# Designing a minibinder against ribosomal protein uL10

The target was the bacterial large ribosomal subunit protein uL10.

Target sequence: MRKGPRPEKVEWVAKMAEALKGCTATFFTSFHGLSTPELNNIRNELKKTGAYFHVIKNNLAKRAFVEAGYDINEDMFRGDNALAISYSDPVEVAKILKKHAEQLEKFLIKGGYLGKEFITPDQIKKLAELPPKPQLVAKLLGTLNAPIQGLVNVLNGVPRNLVYALNAIKEKKEKEG

Starting binder: PSEEDWRNLERHYKKLKAIAKKGDKKALAEYSNRVKAEYAQNGAEEMGIIFMLLEVRVVKALQ

Here is the predicted structure of the unmutated complex.
Amino acid sequence: MRKGPRPEKVEWVAKMAEALKGCTATFFTSFHGLSTPELNNIRNELKKTGAYFHVIKNNLAKRAFVEAGYDINEDMFRGDNALAISYSDPVEVAKILKKHAEQLEKFLIKGGYLGKEFITPDQIKKLAELPPKPQLVAKLLGTLNAPIQGLVNVLNGVPRNLVYALNAIKEKKEKEG
Amino acid sequence: PSEEDWRNLERHYKKLKAIAKKGDKKALAEYSNRVKAEYAQNGAEEMGIIFMLLEVRVVKALQ
Repeated sequence: MRKGPRPEKVEWVAKMAEALKGCTATFFTSFHGLSTPELNNIRNELKKTGAYFHVIKNNLAKRAFVEAGYDINEDMFRGDNALAISYSDPVEVAKILKKHAEQLEKFLIKGGYLGKEFITPDQIKKLAELPPKPQLVAKLLGTLNAPIQGLVNVLNGVPRNLVYALNAIKEKKEKEG
Repeated sequence: PSEEDWRNLERHYKKLKAIAKKGDKKALAEYSNRVKAEYAQNGAEEMGIIFMLLEVRVVKALQ
């Protein structure tokens, strides 16, 4: 008989791997020396966006990332580690993390993944500085002088009534295709 | 970012969506990786980040 991995570790890795398949972004942080109220403030603010914030065990988390098909950065799985997992707007989560890292000397953003692509702490700060989603859509519409028919409805999955409002702002530029 | 940067992003986004519509996950990943590498090579880091956000939305919209 071969000894197998302990059931609770196998279950944890499987649950984390499934969570990673559904996420839009993940962010690794260091929190050593933060008080419980400080950690809870971060956790609660992230929860309002539908994101999760978990202290992780590095070896189990690394296995989960590999199982979920990530090309892992080994450095992200060293030291104390808490993982923020975004399921909707990665920019909103990045803004929250950046705010707390600026206020709390001991809260550090170590890196992350946007989709499955590794992003550095500097790139996460730039991500946090991006304009809100409606402004980004307006930018794309503003650079498309040729026919835009069909494209606006699919650009980022916005409702049709919002698309009509944005398109009305830009309609004069779409005279001839 | 210049107007040409935004036009280039739109071309990549249209092609990304077309490949995604066909359901070929391997082709989608290959195209996405080429675009990200192009932005990295050209020092267009902000456009690369915006493309990655668009890719995440495309994948999520397909469900």

All structures and binding changes described here were computed predictions, not measurements.

## Trial 1: Val56Trp

Val56, in the binder's third helix, rested against target Thr24 and Leu114. After the swap to tryptophan, the binder was predicted to bind far more loosely. No reliable placement emerged, probably because the indole ring overfilled a space suited to valine. The starting binder remained the working design.

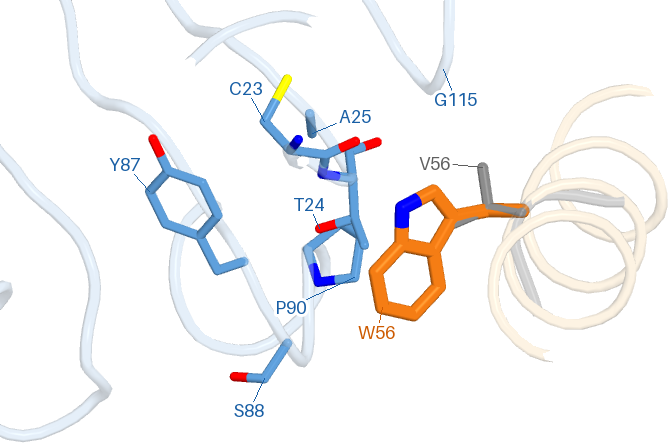
Val56Trp is overlaid on the earlier pose near target Thr24, Tyr87 and Pro90, with the old side chain gray, the new one orange and target residues blue. In every panel, a dashed line is a polar contact in that particular model; the text follows the consensus of the predictions, so the two can differ.

## Trial 2: Ile49Glu and Leu53Phe

Also in helix 3, Ile49 touched target Gln123 and Leu127, while Leu53 nestled among target Pro90, Val91, Leu114 and Leu127. Modeled together, the swaps appeared to impair binding severely and left the pose uncertain. Either a charge or a bulky ring could have disrupted this largely nonpolar patch. Neither was kept.

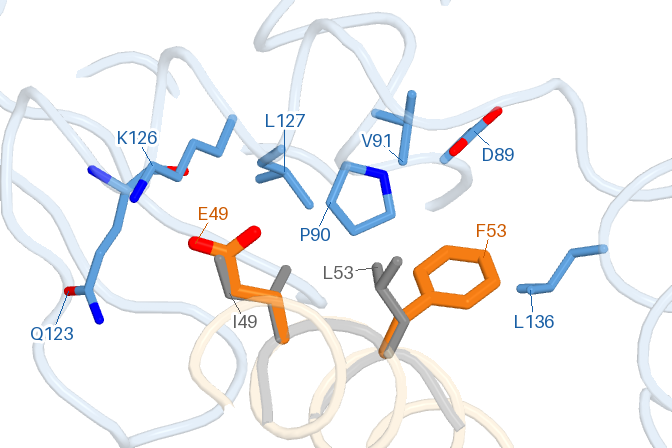
Ile49Glu and Leu53Phe are overlaid on the earlier pose beside target Pro90, Val91, Gln123 and Leu127.

## Trial 3: Lys36Asn and Lys60Arg

Lys36, in helix 2, formed a salt bridge with target Glu117, and Lys60, in helix 3, hydrogen-bonded to the backbone of target Tyr87. Incorporating both swaps was expected to reduce affinity. Arg60 retained the hydrogen bond and reached target Thr24, but Asn36 only grazed Glu117. The lost salt bridge was a plausible, though unisolated, cause. Both swaps were dropped.

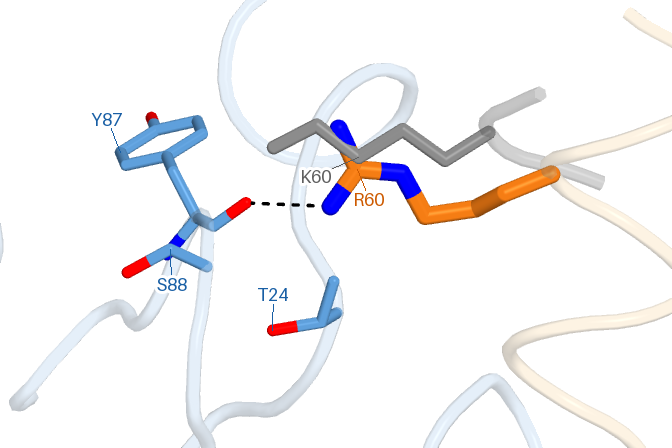
Lys60Arg is shown with target Thr24, Tyr87 and Ser88.

## Trial 4: Leu9Trp, Glu10Arg and Leu53Glu

In helix 1, Leu9 touched target Leu140 and Glu10 touched target Leu144; Leu53 occupied the patch around target Pro90. In the prediction, these swaps seemed to hurt binding badly, and no dependable pose resulted. Burying a carboxylate at position 53 was probably costly, although the other swaps may have contributed. The working design stayed unchanged.

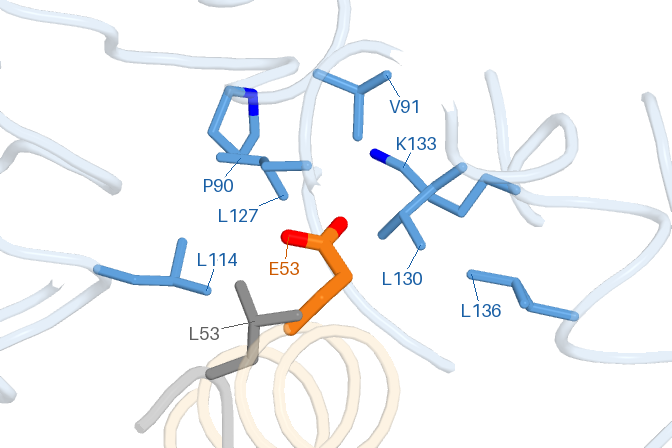
Leu53Glu is shown among target Pro90, Val91, Leu114 and Leu127.

## Trial 5: Tyr13Phe, Lys14Gln and Ile49Lys

Tyr13, in helix 1, hydrogen-bonded to the backbone of target Asn156, its neighbor Lys14 had no lasting contact, and Ile49 lay against target Gln123 and Leu127. Introducing the swaps sharply decreased predicted affinity, and the binder could not be placed reliably. Losing the tyrosine hydroxyl or putting a positive charge near target Lys126 might have been responsible. None was retained.

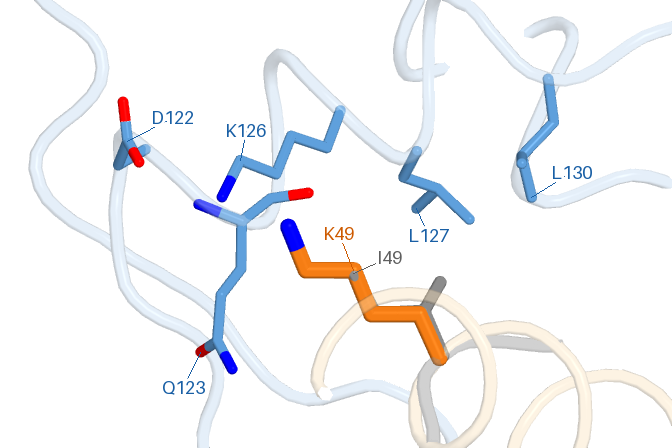
Ile49Lys is overlaid on the earlier pose near target Gln123, Lys126 and Leu127.

## Trial 6: Glu45Leu

Glu45, in helix 3, hydrogen-bonded to target Gln123 and paired with target Lys126, despite lying near the like-charged target Asp122. After the swap, the binder was predicted to bind much more loosely, with no settled pose. Leucine could supply neither polar interaction, which likely outweighed any relief from repulsion. Glu45 stayed.

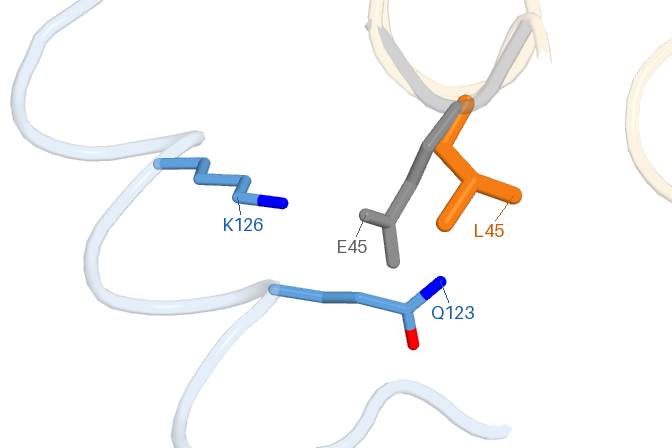
Glu45Leu is overlaid on the earlier pose beside target Gln123 and Lys126.

## Trial 7: Ile49Leu

Ile49 contacted target Gln123 and Leu127. When leucine was modeled in its place, binding appeared enhanced. Leu49 kept the Leu127 contact and leaned against target Lys126 instead of Gln123. Moving the branch farther from the backbone may have improved the fit while preserving nonpolar character, and leucine also favors helices. This variant became the working design.

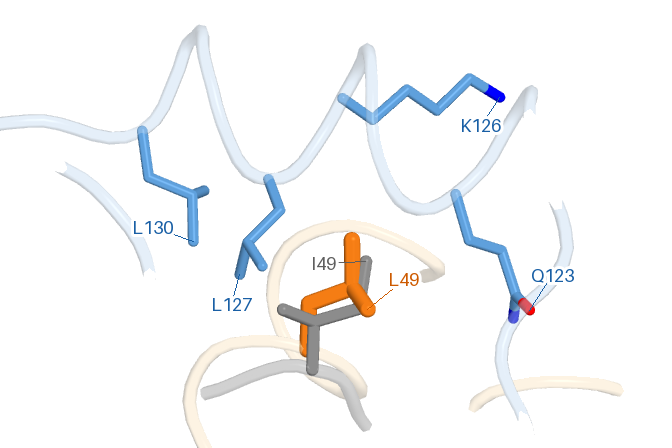
Ile49Leu is shown with target Gln123, Lys126, Leu127 and Leu130.

## Trial 8: Met52Glu

Met52, in helix 3, lay across target Leu114 and Glu117. Incorporating glutamate was expected to reduce affinity greatly. Glu52 still touched Leu114 but brought its negative charge close to Glu117. The binder shifted, and its Ile50 lost contact with target Leu136. Charge repulsion was the likely cause, and the swap was discarded.

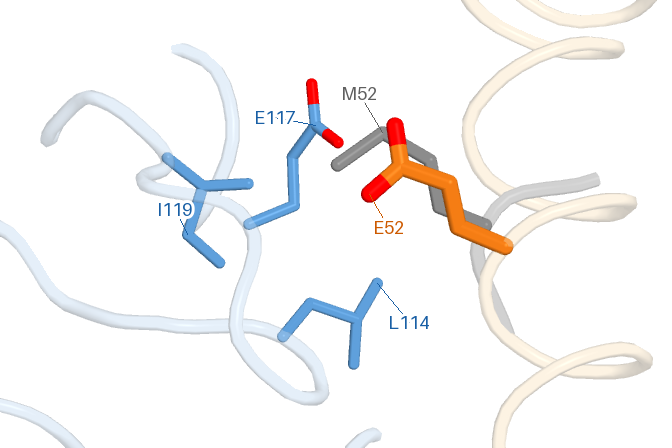
Met52Glu is shown with target Leu114, Glu117 and Ile119.

## Trial 9: Trp6Asn

Trp6, in helix 1, rested on target Leu136 and Lys139. In the prediction, the swap seemed to matter little for binding. Yet Asn6 made no persistent contact, the pose moved, and binder Glu10 parted from target Leu144. The contacts did not explain why these losses cost so little. The working design kept Trp6.

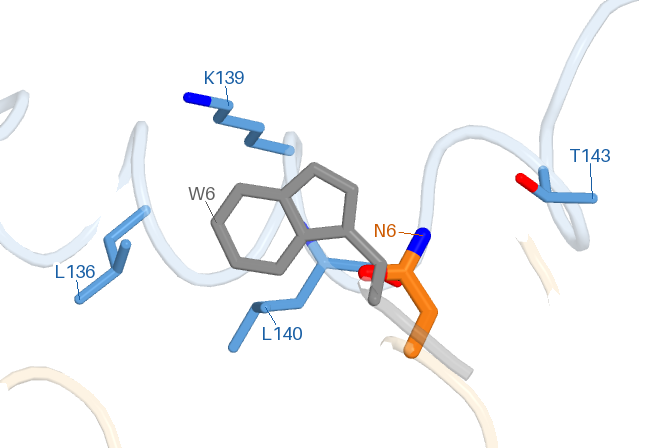
Trp6Asn is shown near target Leu136, Lys139, Leu140 and Thr143.

## Trial 10: Leu49Met, Met52Ala and Arg57Gln

Along helix 3, Leu49 touched target Lys126 and Leu127, Met52 touched target Leu114 and Glu117, and Arg57 had no stable partner in this pose. Introducing the swaps decreased predicted affinity. The binder shifted, and Met49 additionally reached target Gln123 and Leu130. Ala52, however, only brushed Leu114, as Gln57 did target Thr24 and Ser88. Reduced packing at position 52 may have outweighed the added contacts. None was carried forward.

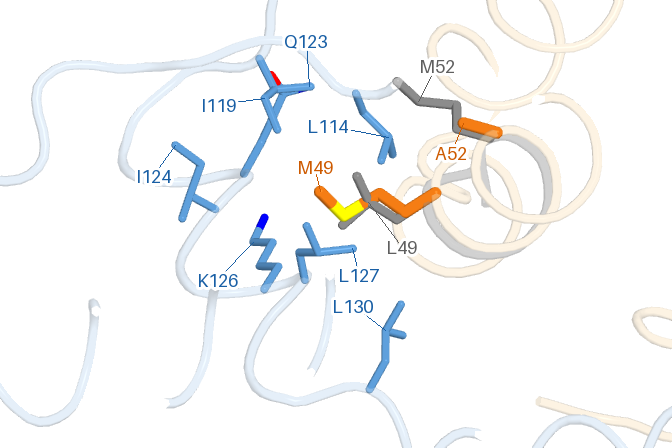
Leu49Met and Met52Ala are shown with target Leu114, Gln123, Lys126, Leu127 and Leu130.

## Trial 11: Asn33Gly and Val56Trp

Asn33, in helix 2, lightly touched target Glu117, and Val56 sat against target Thr24 and Leu114. After these swaps, the binder was predicted to bind far more loosely and lacked a trustworthy pose. Tryptophan alone had done the same in trial 1, so crowding was again the likeliest explanation. Both were set aside.

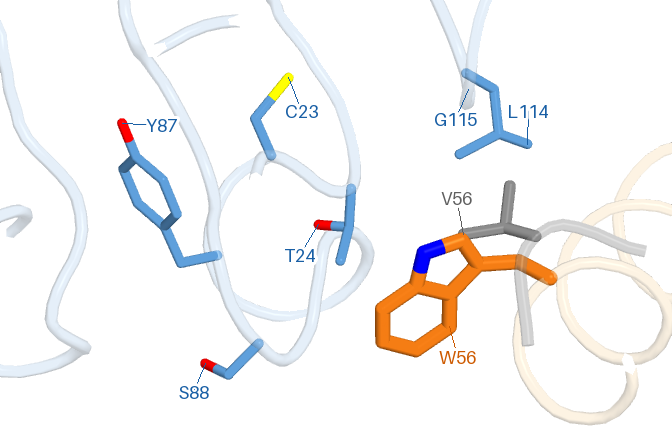
Val56Trp is shown near target Thr24, Tyr87, Ser88 and Leu114.

## Trial 12: Glu10Gln and Glu55Lys

Glu10 touched target Leu140 and Leu144, while Glu55, in helix 3, had no regular contact. Modeled together, the swaps appeared to enhance binding. Gln10 stayed against Leu144, and Lys55 formed a salt bridge with target Glu117. The new charge pair could have helped, as could removing a charge beside the leucines; the trial did not separate them. Both entered the working design.

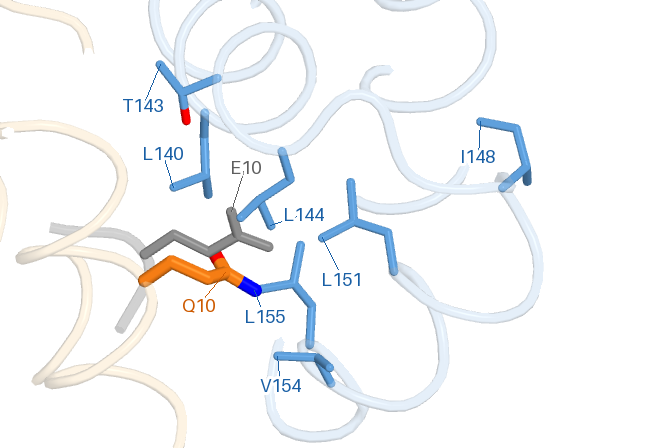
Glu10Gln is shown with target Leu140, Thr143 and Leu144.

## Trial 13: Arg57Phe

Arg57 now lay against target Lys133, bringing like charges together. Incorporating phenylalanine was expected to boost affinity. The ring contacted target Asp89, Pro90 and Lys133. Elsewhere, binder Tyr13 gained target Leu140, while binder Leu53 lost target Leu127. The swap probably both relieved repulsion and offered a flat nonpolar face to the proline and the lysine's hydrocarbon stem. It joined the working design.

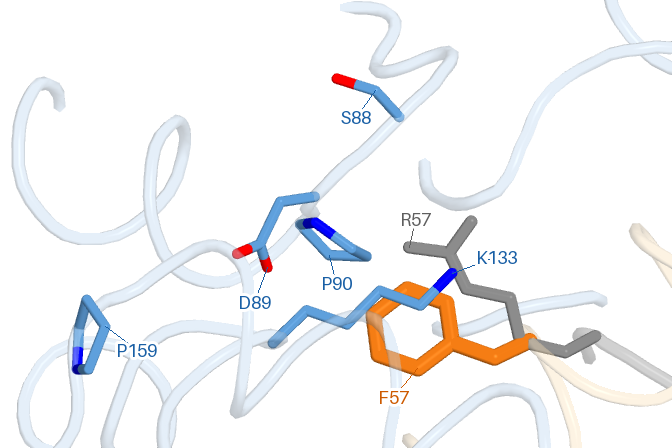
Arg57Phe is shown with target Asp89, Pro90 and Lys133.

## Trial 14: Gly48Val, Ile50Met and Leu54Val

In helix 3, Gly48 had no sustained contact, Ile50 touched target Leu130, and Leu54 touched target Leu140. In the prediction, these swaps seemed to help binding. Val48 remained unengaged, but Met50 added target Pro131 and Val54 added target Leu136. Binder Trp6 also reached Pro131, and binder Leu53 and Phe57 reached Leu136, while Glu45 lost its packing against target Lys126 and Phe57 left target Asp89. Closer nonpolar packing probably explained the gain, though no single swap could be credited. All were carried forward.

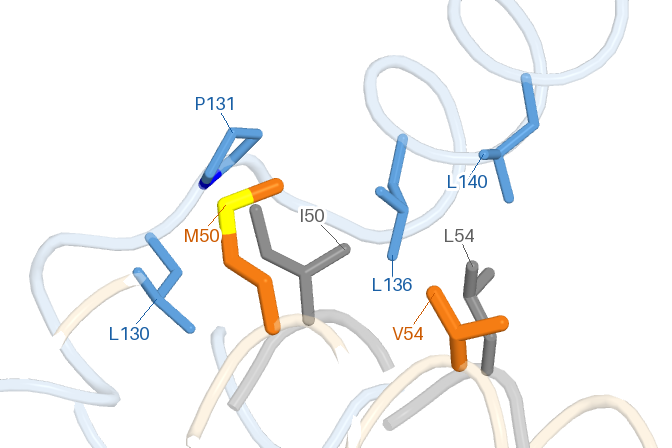
Ile50Met and Leu54Val are shown with target Leu130, Pro131, Leu136 and Leu140.

## Trial 15: Leu49Gln and Leu53Phe

Leu49 rested against target Gln123 and Lys126, and Leu53 against target Pro90 and Leu136. Introducing the swaps greatly decreased predicted affinity and left the placement unresolved. As in trial 2, a polar residue at 49 accompanied a ring at 53, so either lost nonpolar contact or crowding could have been responsible. Both leucines stayed.

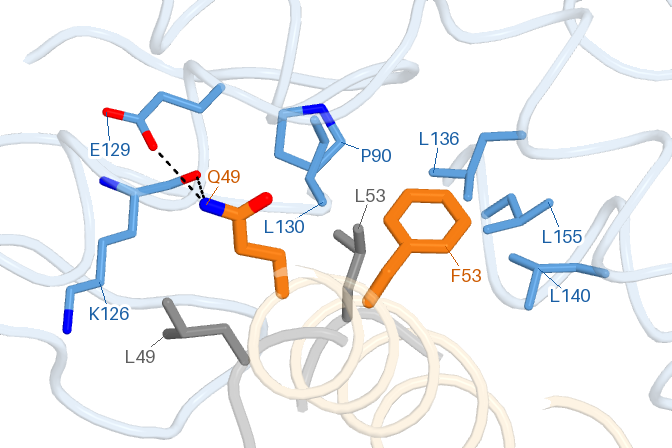
Leu49Gln and Leu53Phe are shown with target Pro90, Lys126, Leu130 and Leu136.

## Trial 16: Trp6Gln, Ser32Lys and Met52Trp

Trp6 contacted target Pro131, Leu136 and Lys139. Ser32, in helix 2, skimmed target Glu117, and Met52 touched target Leu114 and Glu117. After the swaps, the binder was predicted to bind much more loosely, without a credible pose. Because Trp6 had earlier proved replaceable, bulk at position 52 was a reasonable suspect, though it was not isolated. None was kept.

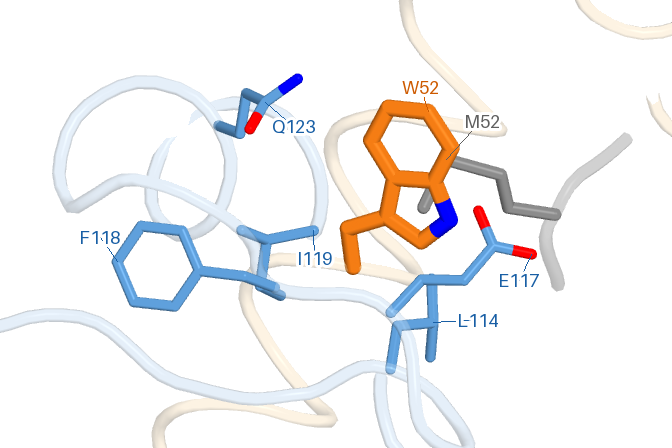
Met52Trp is overlaid on the earlier pose near target Leu114, Glu117 and Ile119.

## The resulting design

The best design came from trial 14 and carried Glu10Gln, Gly48Val, Ile49Leu, Ile50Met, Leu54Val, Glu55Lys and Arg57Phe. It was predicted to bind far better than the start, with a confidently modeled interface.

Final sequence: PSEEDWRNLQRHYKKLKAIAKKGDKKALAEYSNRVKAEYAQNGAEEMVLMFMLVKVFVVKALQ

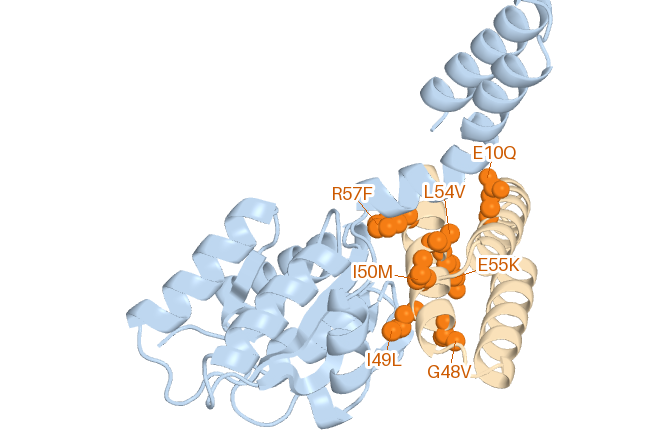
The whole final complex is shown with the target pale blue, the binder pale orange and side chains differing from the start as orange spheres.

## What the target wants from a binder

The predictions favored a mainly nonpolar face on binder helix 3. Leu49 lay against target Gln123 and Lys126, Met52 and the compact Val56 met target Leu114, and Phe57 covered target Pro90 and Lys133. Met50, Leu53 and Val54 filled the surface formed by target Pro90, Leu130, Pro131, Leu136 and Leu140. In helix 1, Leu9, Gln10 and Tyr13 also met Leu140, while Trp6 appeared less critical than its contacts suggested.

Around this core, the favored design had complementary charges: binder Lys36 and Lys55 paired with target Glu117, and binder Glu3 with target Lys139. Glutamate was also preferred to leucine at binder position 45 in the starting design, although its contacts later faded.

The predictions argued most directly against tryptophan at binder position 56, a negative charge at 52 beside target Glu117, and a positive charge at 57 beside target Lys133. Polar or charged residues at 49, phenylalanine or glutamate at 53, and alanine or tryptophan at 52 also looked unfavorable, but were tested only alongside other swaps.